The target was the heavy-metal-associated domain-containing protein from a Chthoniobacterales bacterium.

Target sequence: MDTKTVRLDIEGMTCGSCAASVKTALGKLDGVRNVRISFEQKGGTVEFDATKVDEARIVEAVNKAGFKAQQSQES

Starting antibody Fv, numbered sequentially along each chain: VH: EVQLVESGGGLVQPGGSLRLSCATSGFTFSRYEMSWVRQAPGKGLVWIGEVLTDGKDANYTPSLKDQFTISRDNAKNTLYLQMNSLRAEDTAVYYCTRPPYSEDGPNDAEPHYWGQGTLVTVSS VL: DIQMTQSPSSLSASVGDRVTITCRASQDIGDDLNWYQQKPGKAPKLLIYYADSLESGVPSRFSGSGSGTDFTFTISSLQPEDIATYYCQQDFSLFATFGQGTKLEIK

Here is the predicted structure of the unmutated complex.
């Protein structure tokens, strides 16, 4: 088990229902352990098992749900 | 088993600074996001923030972000809260917590733990 | 910010009574809602997570229900040791928020 956390910038969320949709989409990924989403802050954090999933798959899942996600630049 | 022990509380003058520590044991500290919560005497619980597992990023209640800094030392299994520009309204018991999260999906949440708290009193 | 509004703010009940506390979120939080018990002079204790899942070692008289914005916490038969303040808390957003608390007293 290799636990990591990624911060995402997410565009296109306009209400709490959008944030709930993102969280639901990420919760379907095997290896995702914890998801926190704020539409006001236009982003979220995702804790995951890096042996099962990676940041690219996480970003892709948000994009497929209808939003624009990218990994935050800040360390 | 799992233990969270806060320390570093005490009396401090308005405008002062204080650093709290939370010593942890009984779990793999580096795998968990860790949080601070406070409670003013006779008042409700207020979430302060959390530090991510690598110690390089954190989330804060927006109104507290400029005043508080959460950090961790994964080699020492210790969580820290740096408090600056303290005011009387910051008088509270400060708790460290390990929030629950799922390891393998929505049905596998891990237990949530709280320390016993450390009192910070801001008074002249 | 997601505001959590608890009702009632305080409540008196007799041993054996059914007690119900509600919590309303200002936005849809799915089932990311926790309930805590805090006895006087003690740290809070998690009772219920994910809206309706009982934490290990918590008596079965405690239960939770709801999803989305409206949540309910129930004690089926109040016991003397249940004197406490109860808090709901959302765990959905980047920063968590608690309800204002419900103080429960025995008549």
């Amino acid at each position: 088990m290799d636990t990591k956390t990624v911060r995402l910038d997410i565009e296109g969320m306009t209400c709490g229902s959008c944030a709930a949709s993102v969280k639901t989409a990420l919760g379907k990924l095997d290896g995702v352990r914890n998801v926190r989403i704020s539409f006001e802050q236009k982003g979220g954090t995702v804790e995951f098992d890096a042996t099962k999933v990676d940041e690219a798959r996480i970003v892709e899942a948000v994009n497929k749900a209808g939003f624009k996600a990218q990994q935050s630049q800040e360390s | 088993e799992v233990q969270l022990v806060e320390s570093g509380g005490g009396l401090v003058q308005p405008g002062g600074s204080l650093r709290l520590s939370c010593a942890t044991s009984g779990f793999t500290f580096s795998r968990y996001e860790m949080s601070w919560v406070r409670q003013a005497p006779g008042k409700g619980l207020v979430w302060i923030g959390e530090v991510l597992t690598d110690g390089k990023d954190a989330n804060y209640t927006p109104s507290l972000k400029d005043q508080f800094t959460i950090s961790r030392d994964n080699a020492k299994n210790t969580l820290y809260l740096q408090m600056n520009s303290l005011r009387a309204e910051d008088t509270a018991v400060y708790y460290c917590t390990r929030p629950p999260y799922s390891e393998d999906g929505p049905n596998d949440a891990e237990p949530h733990y709280w320390g016993q708290g450390t009192l910070v009193t801001v008074s002249s | 910010d997601i505001q959590m509004t608890q009702s009632p703010s305080s409540l008196s009940a007799s041993v054996g009574d059914r007690v119900t506390i509600t919590c309303r979120a200002s936005q849809d939080i799915g089932d990311d809602l926790n309930w805590y018990q805090q006895k006087p002079g003690k740290a809070p204790k998690l009772l219920i997570y994910y809206a309706d899942s009982l934490e290990s070692g918590v008596p079965s008289r405690f239960s939770g229900s709801g999803s989305g914005t409206d949540f309910t916490f129930t004690i089926s038969s109040l016991q003397p040791e249940d004197i406490a303040t109860y808090y709901c808390q959302q765990d959905f957003s980047l920063f968590a928020t608690f309800g204002q608390g419900t103080k429960l007293e025995i008549k």

All structures and binding effects described here were predicted by computation, not measured.

The first candidate combined VH E33->W, VH A109->D and VL S93->D, and it ranked better than the start. In CDR-H1, VH E33 had formed a salt bridge with target R36 but sat near the like charge of target E47. The tryptophan lay against the target's strand residues N34, R36, T45 and E47, and hydrogen-bonded to E47. VL D93 added a hydrogen bond to target S38, while VH D109 made no steady contact. Replacing charge repulsion with a broad aromatic surface may have helped, though no mutation was tested alone. This became the reference.

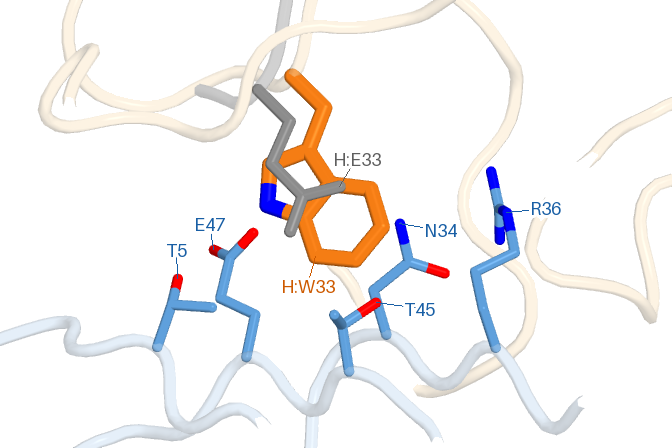
VH E33->W with target N34, R36, T45 and E47, showing the old side chain in gray, the new one in orange and target residues in blue. These views use one predicted model apiece and draw its polar contacts as dashes; the discussion ignores those that don't recur across predictions.

VH E103->S, in CDR-H3, left the ranking about the same. The glutamate had rested against target V32 through V35 and shared a backbone hydrogen bond with R33, whereas serine kept no steady contact. The contacts did not explain why that was tolerated. The reference kept E103.

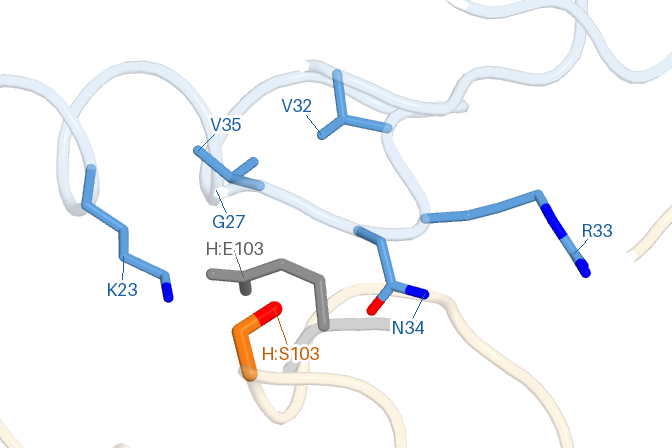
VH E103->S with target K23, G27 and V32 through V35.

VL F95->K made no real predicted difference and was not kept. This CDR-L3 phenylalanine had only grazed target Q41, so there was probably little to lose. Lysine found no steady partner, although neighboring VL L94 gained contact with target R36.

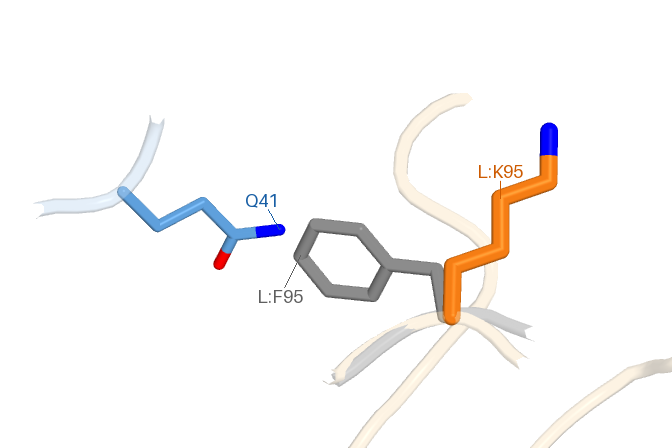
VL F95->K beside target Q41.

VH D104->R gave a large predicted gain. Aspartate had only brushed target R33, and arginine did little more at V32 and R33. The surrounding CDR-H3 changed, however: VH S102 and P106 gained backbone hydrogen bonds to target R33, and VH E103 formed a salt bridge with target K23, while VH Y101 let go of target N34 and E47. The benefit may therefore have come from reseating the loop. The mutation joined the reference.

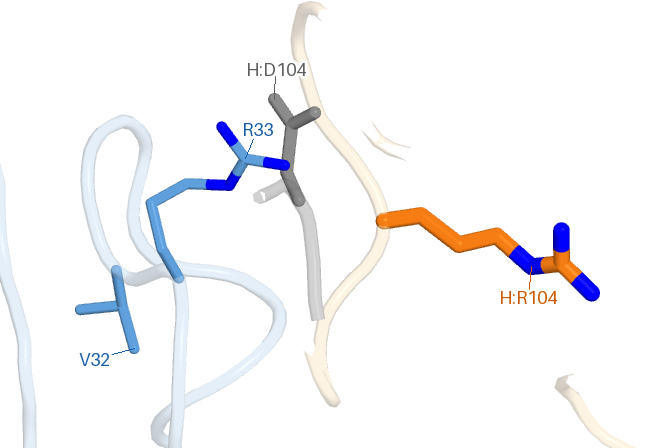
VH D104->R with target V32 and R33.

With VH S102->N, the design ranked far higher. Asparagine preserved the serine's hydrogen bonds with target R33, N34 and V35, and its backbone added one to target K23, though VL D32 lost some close contact with that lysine. A slightly longer polar side chain plausibly let CDR-H3 engage the target's helix and strand together. This candidate became the reference.

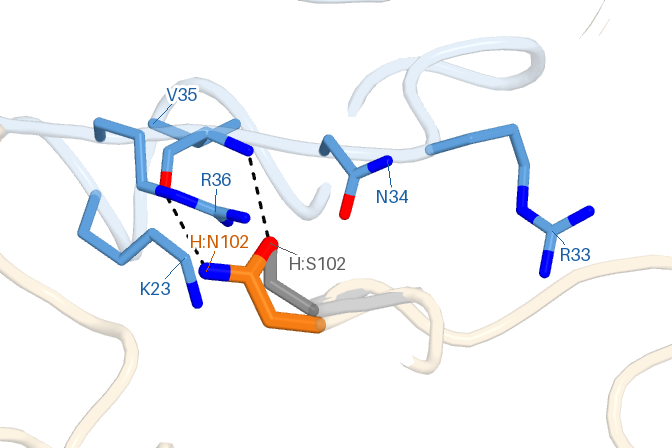
VH S102->N with target K23 and R33 through R36.

For VL D93->Q, the predicted effect was negative, and D93 stayed. Aspartate had skimmed target R36, I37 and S38. Glutamine settled against S38, but VH E103 lost a backbone hydrogen bond to target R33. Removing a negative charge near target R36 may also have outweighed the closer fit.

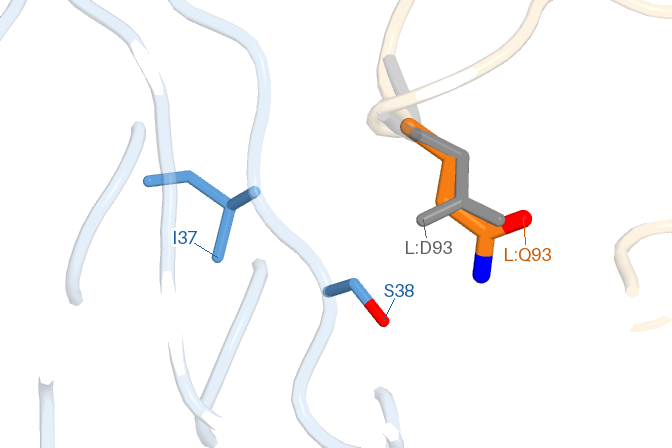
VL D93->Q with target I37 and S38.

VH A58->P, VH D108->S and VL D28->Y together produced a large predicted loss and were dropped. Proline, which has no backbone NH and restricts the chain, lost the backbone hydrogen bond to target R7, and the adjacent VH D57 lost its salt bridge to that arginine. VH S108 gave up a salt bridge to target R33, while VL Y28 still touched target A20. The looser hold on both arginines seemed the likeliest cause.

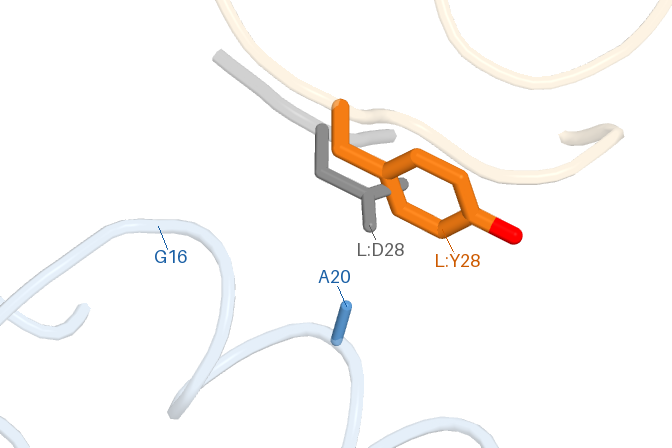
VL D28->Y with target G16 and A20.

A candidate carrying VH Y101->L, VH N102->Q and VL D91->E ranked far lower and was set aside. VH L101 still met target R33, and VL E91 kept the backbone hydrogen bond to target R36. VH Q102 held the target strand but lost the bond to K23, and VH E103 lost its salt bridge there too. Release of that lysine may have mattered more than the new contacts made by VH R31 and T53.

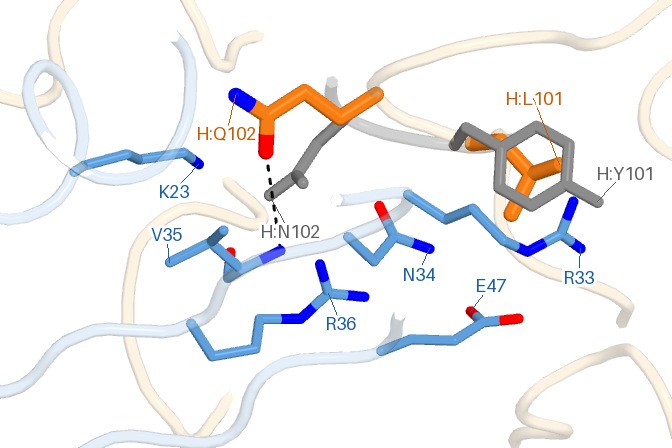
VH N102->Q and Y101->L with target K23, R33 through R36, and E47.

The combination of VH G105->R, VL D28->E and VL D32->S ranked about level with the reference, which stood. VH R105 hydrogen-bonded to the target backbone at G27, L29 and V32, and VL E28 touched target S17 instead of A20. Meanwhile, VL S32 reduced a salt bridge with target K23 to a hydrogen bond, and VH E103 and P106 lost backbone bonds to target R33. Gains and losses may have cancelled.

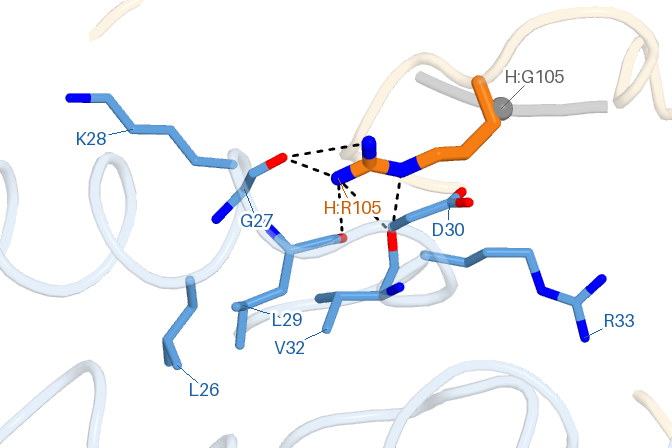
VH G105->R with target G27, L29, V32 and R33.

VL D91->L was expected to hurt binding and was not carried forward. The aspartate's backbone had hydrogen-bonded to target R36, whereas leucine made only glancing contact with V35 and R36. A branched hydrophobic side chain was probably a poor neighbor for that charged arginine.

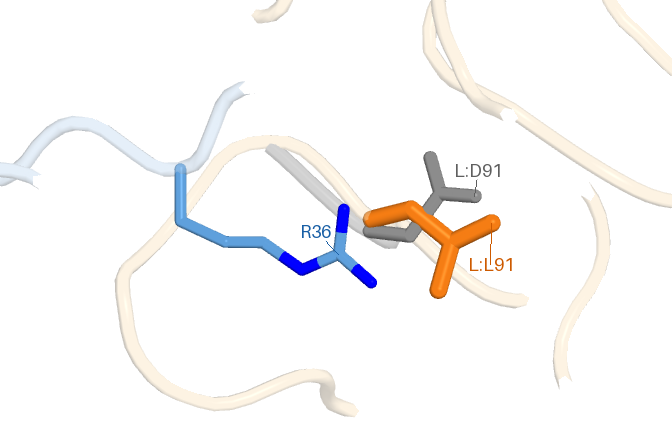
VL D91->L beside target R36.

With VH R31->I, VH D57->T and VL L94->R, the candidate ranked far worse, leaving the reference unchanged. VH I31 gained contact with target M1 and T3, but VH T57 traded the salt bridge with target R7 for contact with T5. VL L94 had nestled among target R36, S38, Q41 and G44, where arginine hardly engaged, perhaps repelled by R36. The whole binder shifted, and VH W33 came away from target R36 and T45. No single mutation could be blamed.

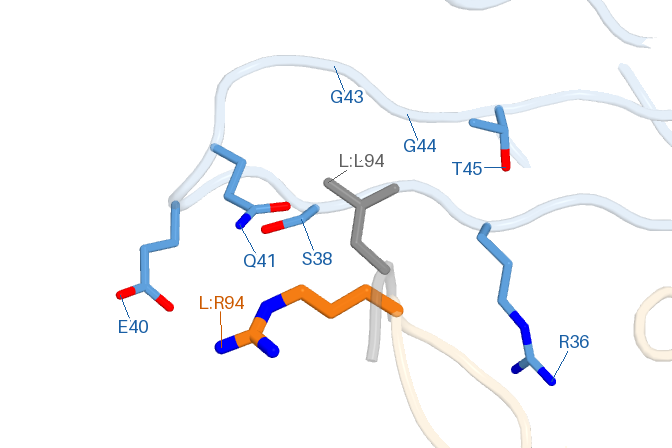
VL L94->R with target R36, S38, Q41 and G44.

VH D57->N, VH N102->T and VL D93->S had a strongly negative predicted effect and were discarded. VH N57 offered target R7 a hydrogen bond in place of a salt bridge. VH T102 kept the strand bonds but lost the one to target K23, and VL S93 remained a light contact. VH W33 also lost a hydrogen bond to target T5. Weaker pairing with R7 and K23 was a plausible explanation.

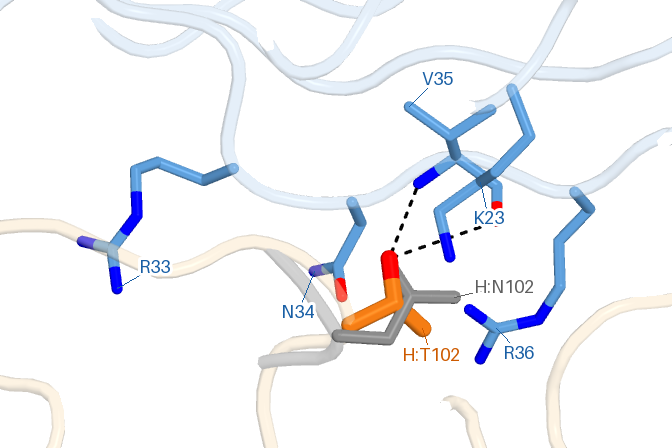
VH N102->T with target K23 and R33 through R36.

Combining VH N59->D, VH E103->G and VL F95->L brought a large predicted loss, so none was kept. VH D59 swapped hydrogen bonds to target R7 and T45 for a salt bridge to R7, and VL L95 stayed marginal at target Q41. VH G103 retained only a backbone bond with target R33, losing the K23 salt bridge, while VH A58, N102 and P106 also lost backbone bonds. Glycine may have loosened CDR-H3, but its share was uncertain, especially as serine had been tolerated there in an earlier reference.

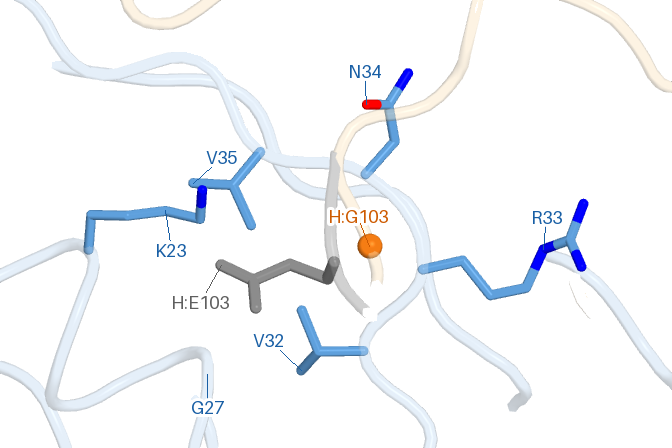
VH E103->G with target K23, G27 and V32 through V35.

For VH N107->G, the prediction was essentially neutral, and N107 stayed. The asparagine had only brushed target M1 and glycine made no steady contact, suggesting that this side chain contributed little.

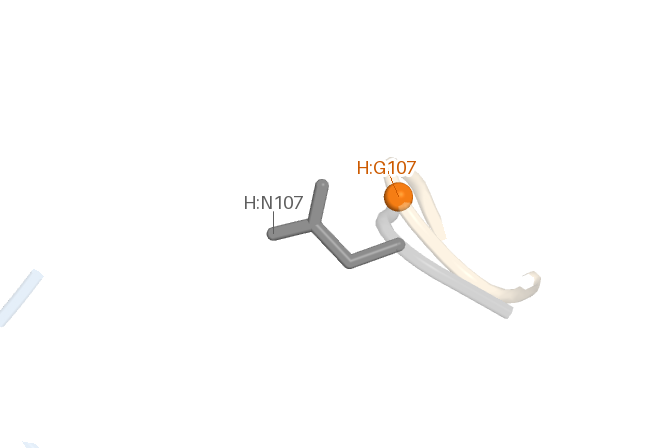
VH N107->G, with no target residue close enough to be drawn.

VH T53->L ranked about the same and was not adopted. In CDR-H2, threonine had scarcely reached target T3 and T5, while leucine lay along T3, K4 and T5. Extra hydrophobic contact with this polar stretch apparently offered little.

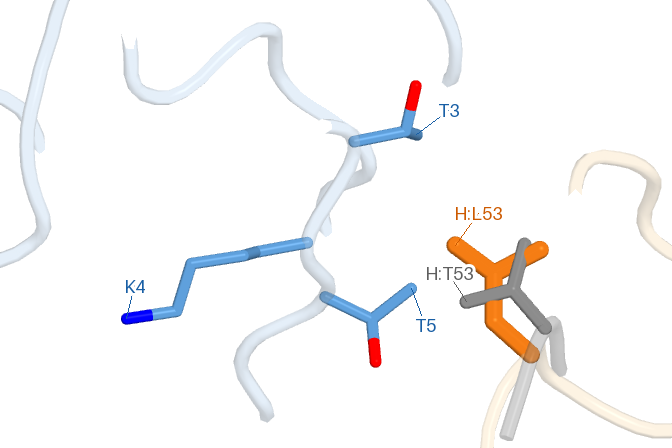
VH T53->L with target T3, K4 and T5.

VL D32->M was expected to hurt binding considerably, and the reference kept D32. Methionine touched target K23 but could not replace the salt bridge. VH E103 and P106 also lost backbone bonds to target R33, and VL D28 left target A20. Since serine had been tolerated alongside other mutations, this CDR-L1 position seemed to need at least a polar partner for the lysine.

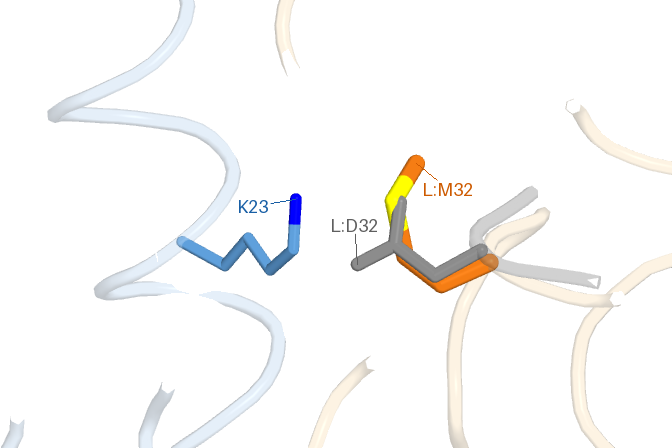
VL D32->M beside target K23.

VL F95->V left the ranking essentially unchanged and was not retained. Valine gave up the faint contact with target Q41, which, as with lysine, appeared dispensable.

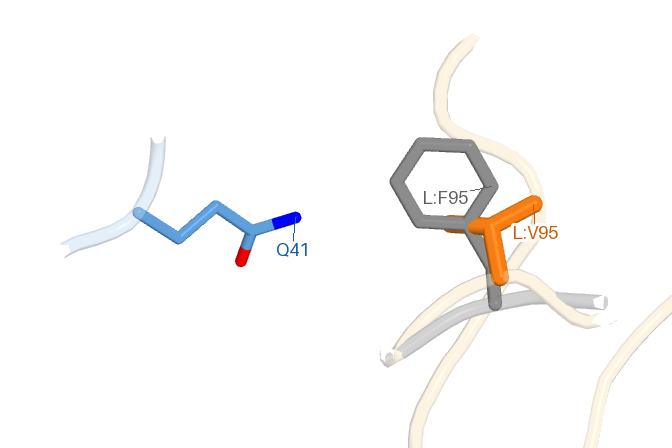
VL F95->V beside target Q41.

The best design overall came from the fifth candidate and carried VH E33->W, S102->N, D104->R and A109->D with VL S93->D. It ranked far better than the start, and its interface was predicted with confidence.

Final sequence: VH: EVQLVESGGGLVQPGGSLRLSCATSGFTFSRYWMSWVRQAPGKGLVWIGEVLTDGKDANYTPSLKDQFTISRDNAKNTLYLQMNSLRAEDTAVYYCTRPPYNERGPNDDEPHYWGQGTLVTVSS VL: DIQMTQSPSSLSASVGDRVTITCRASQDIGDDLNWYQQKPGKAPKLLIYYADSLESGVPSRFSGSGSGTDFTFTISSLQPEDIATYYCQQDFDLFATFGQGTKLEIK

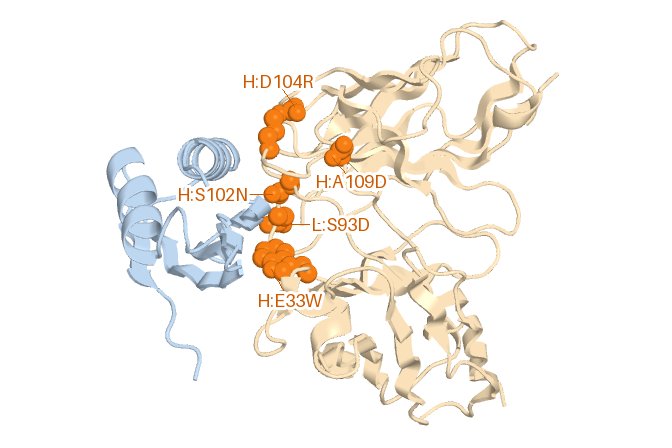
The whole final complex, with the target in pale blue, the binder in pale orange and side chains that differ from the start as orange spheres.

Overall, the predictions favored acidic or hydrogen-bonding partners for the target's basic residues. Target K23 was held by VL D32 and VH N102 and E103, target R7 by VH D57, A58 and N59, target R36 by VH E50 and VL D91, and target R33 by VH D108 and the CDR-H3 backbone. Among these polar contacts sat larger hydrophobic side chains: VH W33 and L52 on the target's strands, VL F92 against its helix, and VL L94 beside target S38 and G44. The clearest single gains came from asparagine at VH 102 and arginine at VH 104, the latter apparently by positioning the loop.

The predictions disfavored hydrophobic replacements for VL D32 and D91, and glutamine for VL D93. They also went against combinations that weakened the hold on target R7, replaced VH N102, or included glycine at VH 103 or arginine at VL 94. The substitutions tried at the peripheral VL F95, VH T53 and VH N107 offered no predicted advantage.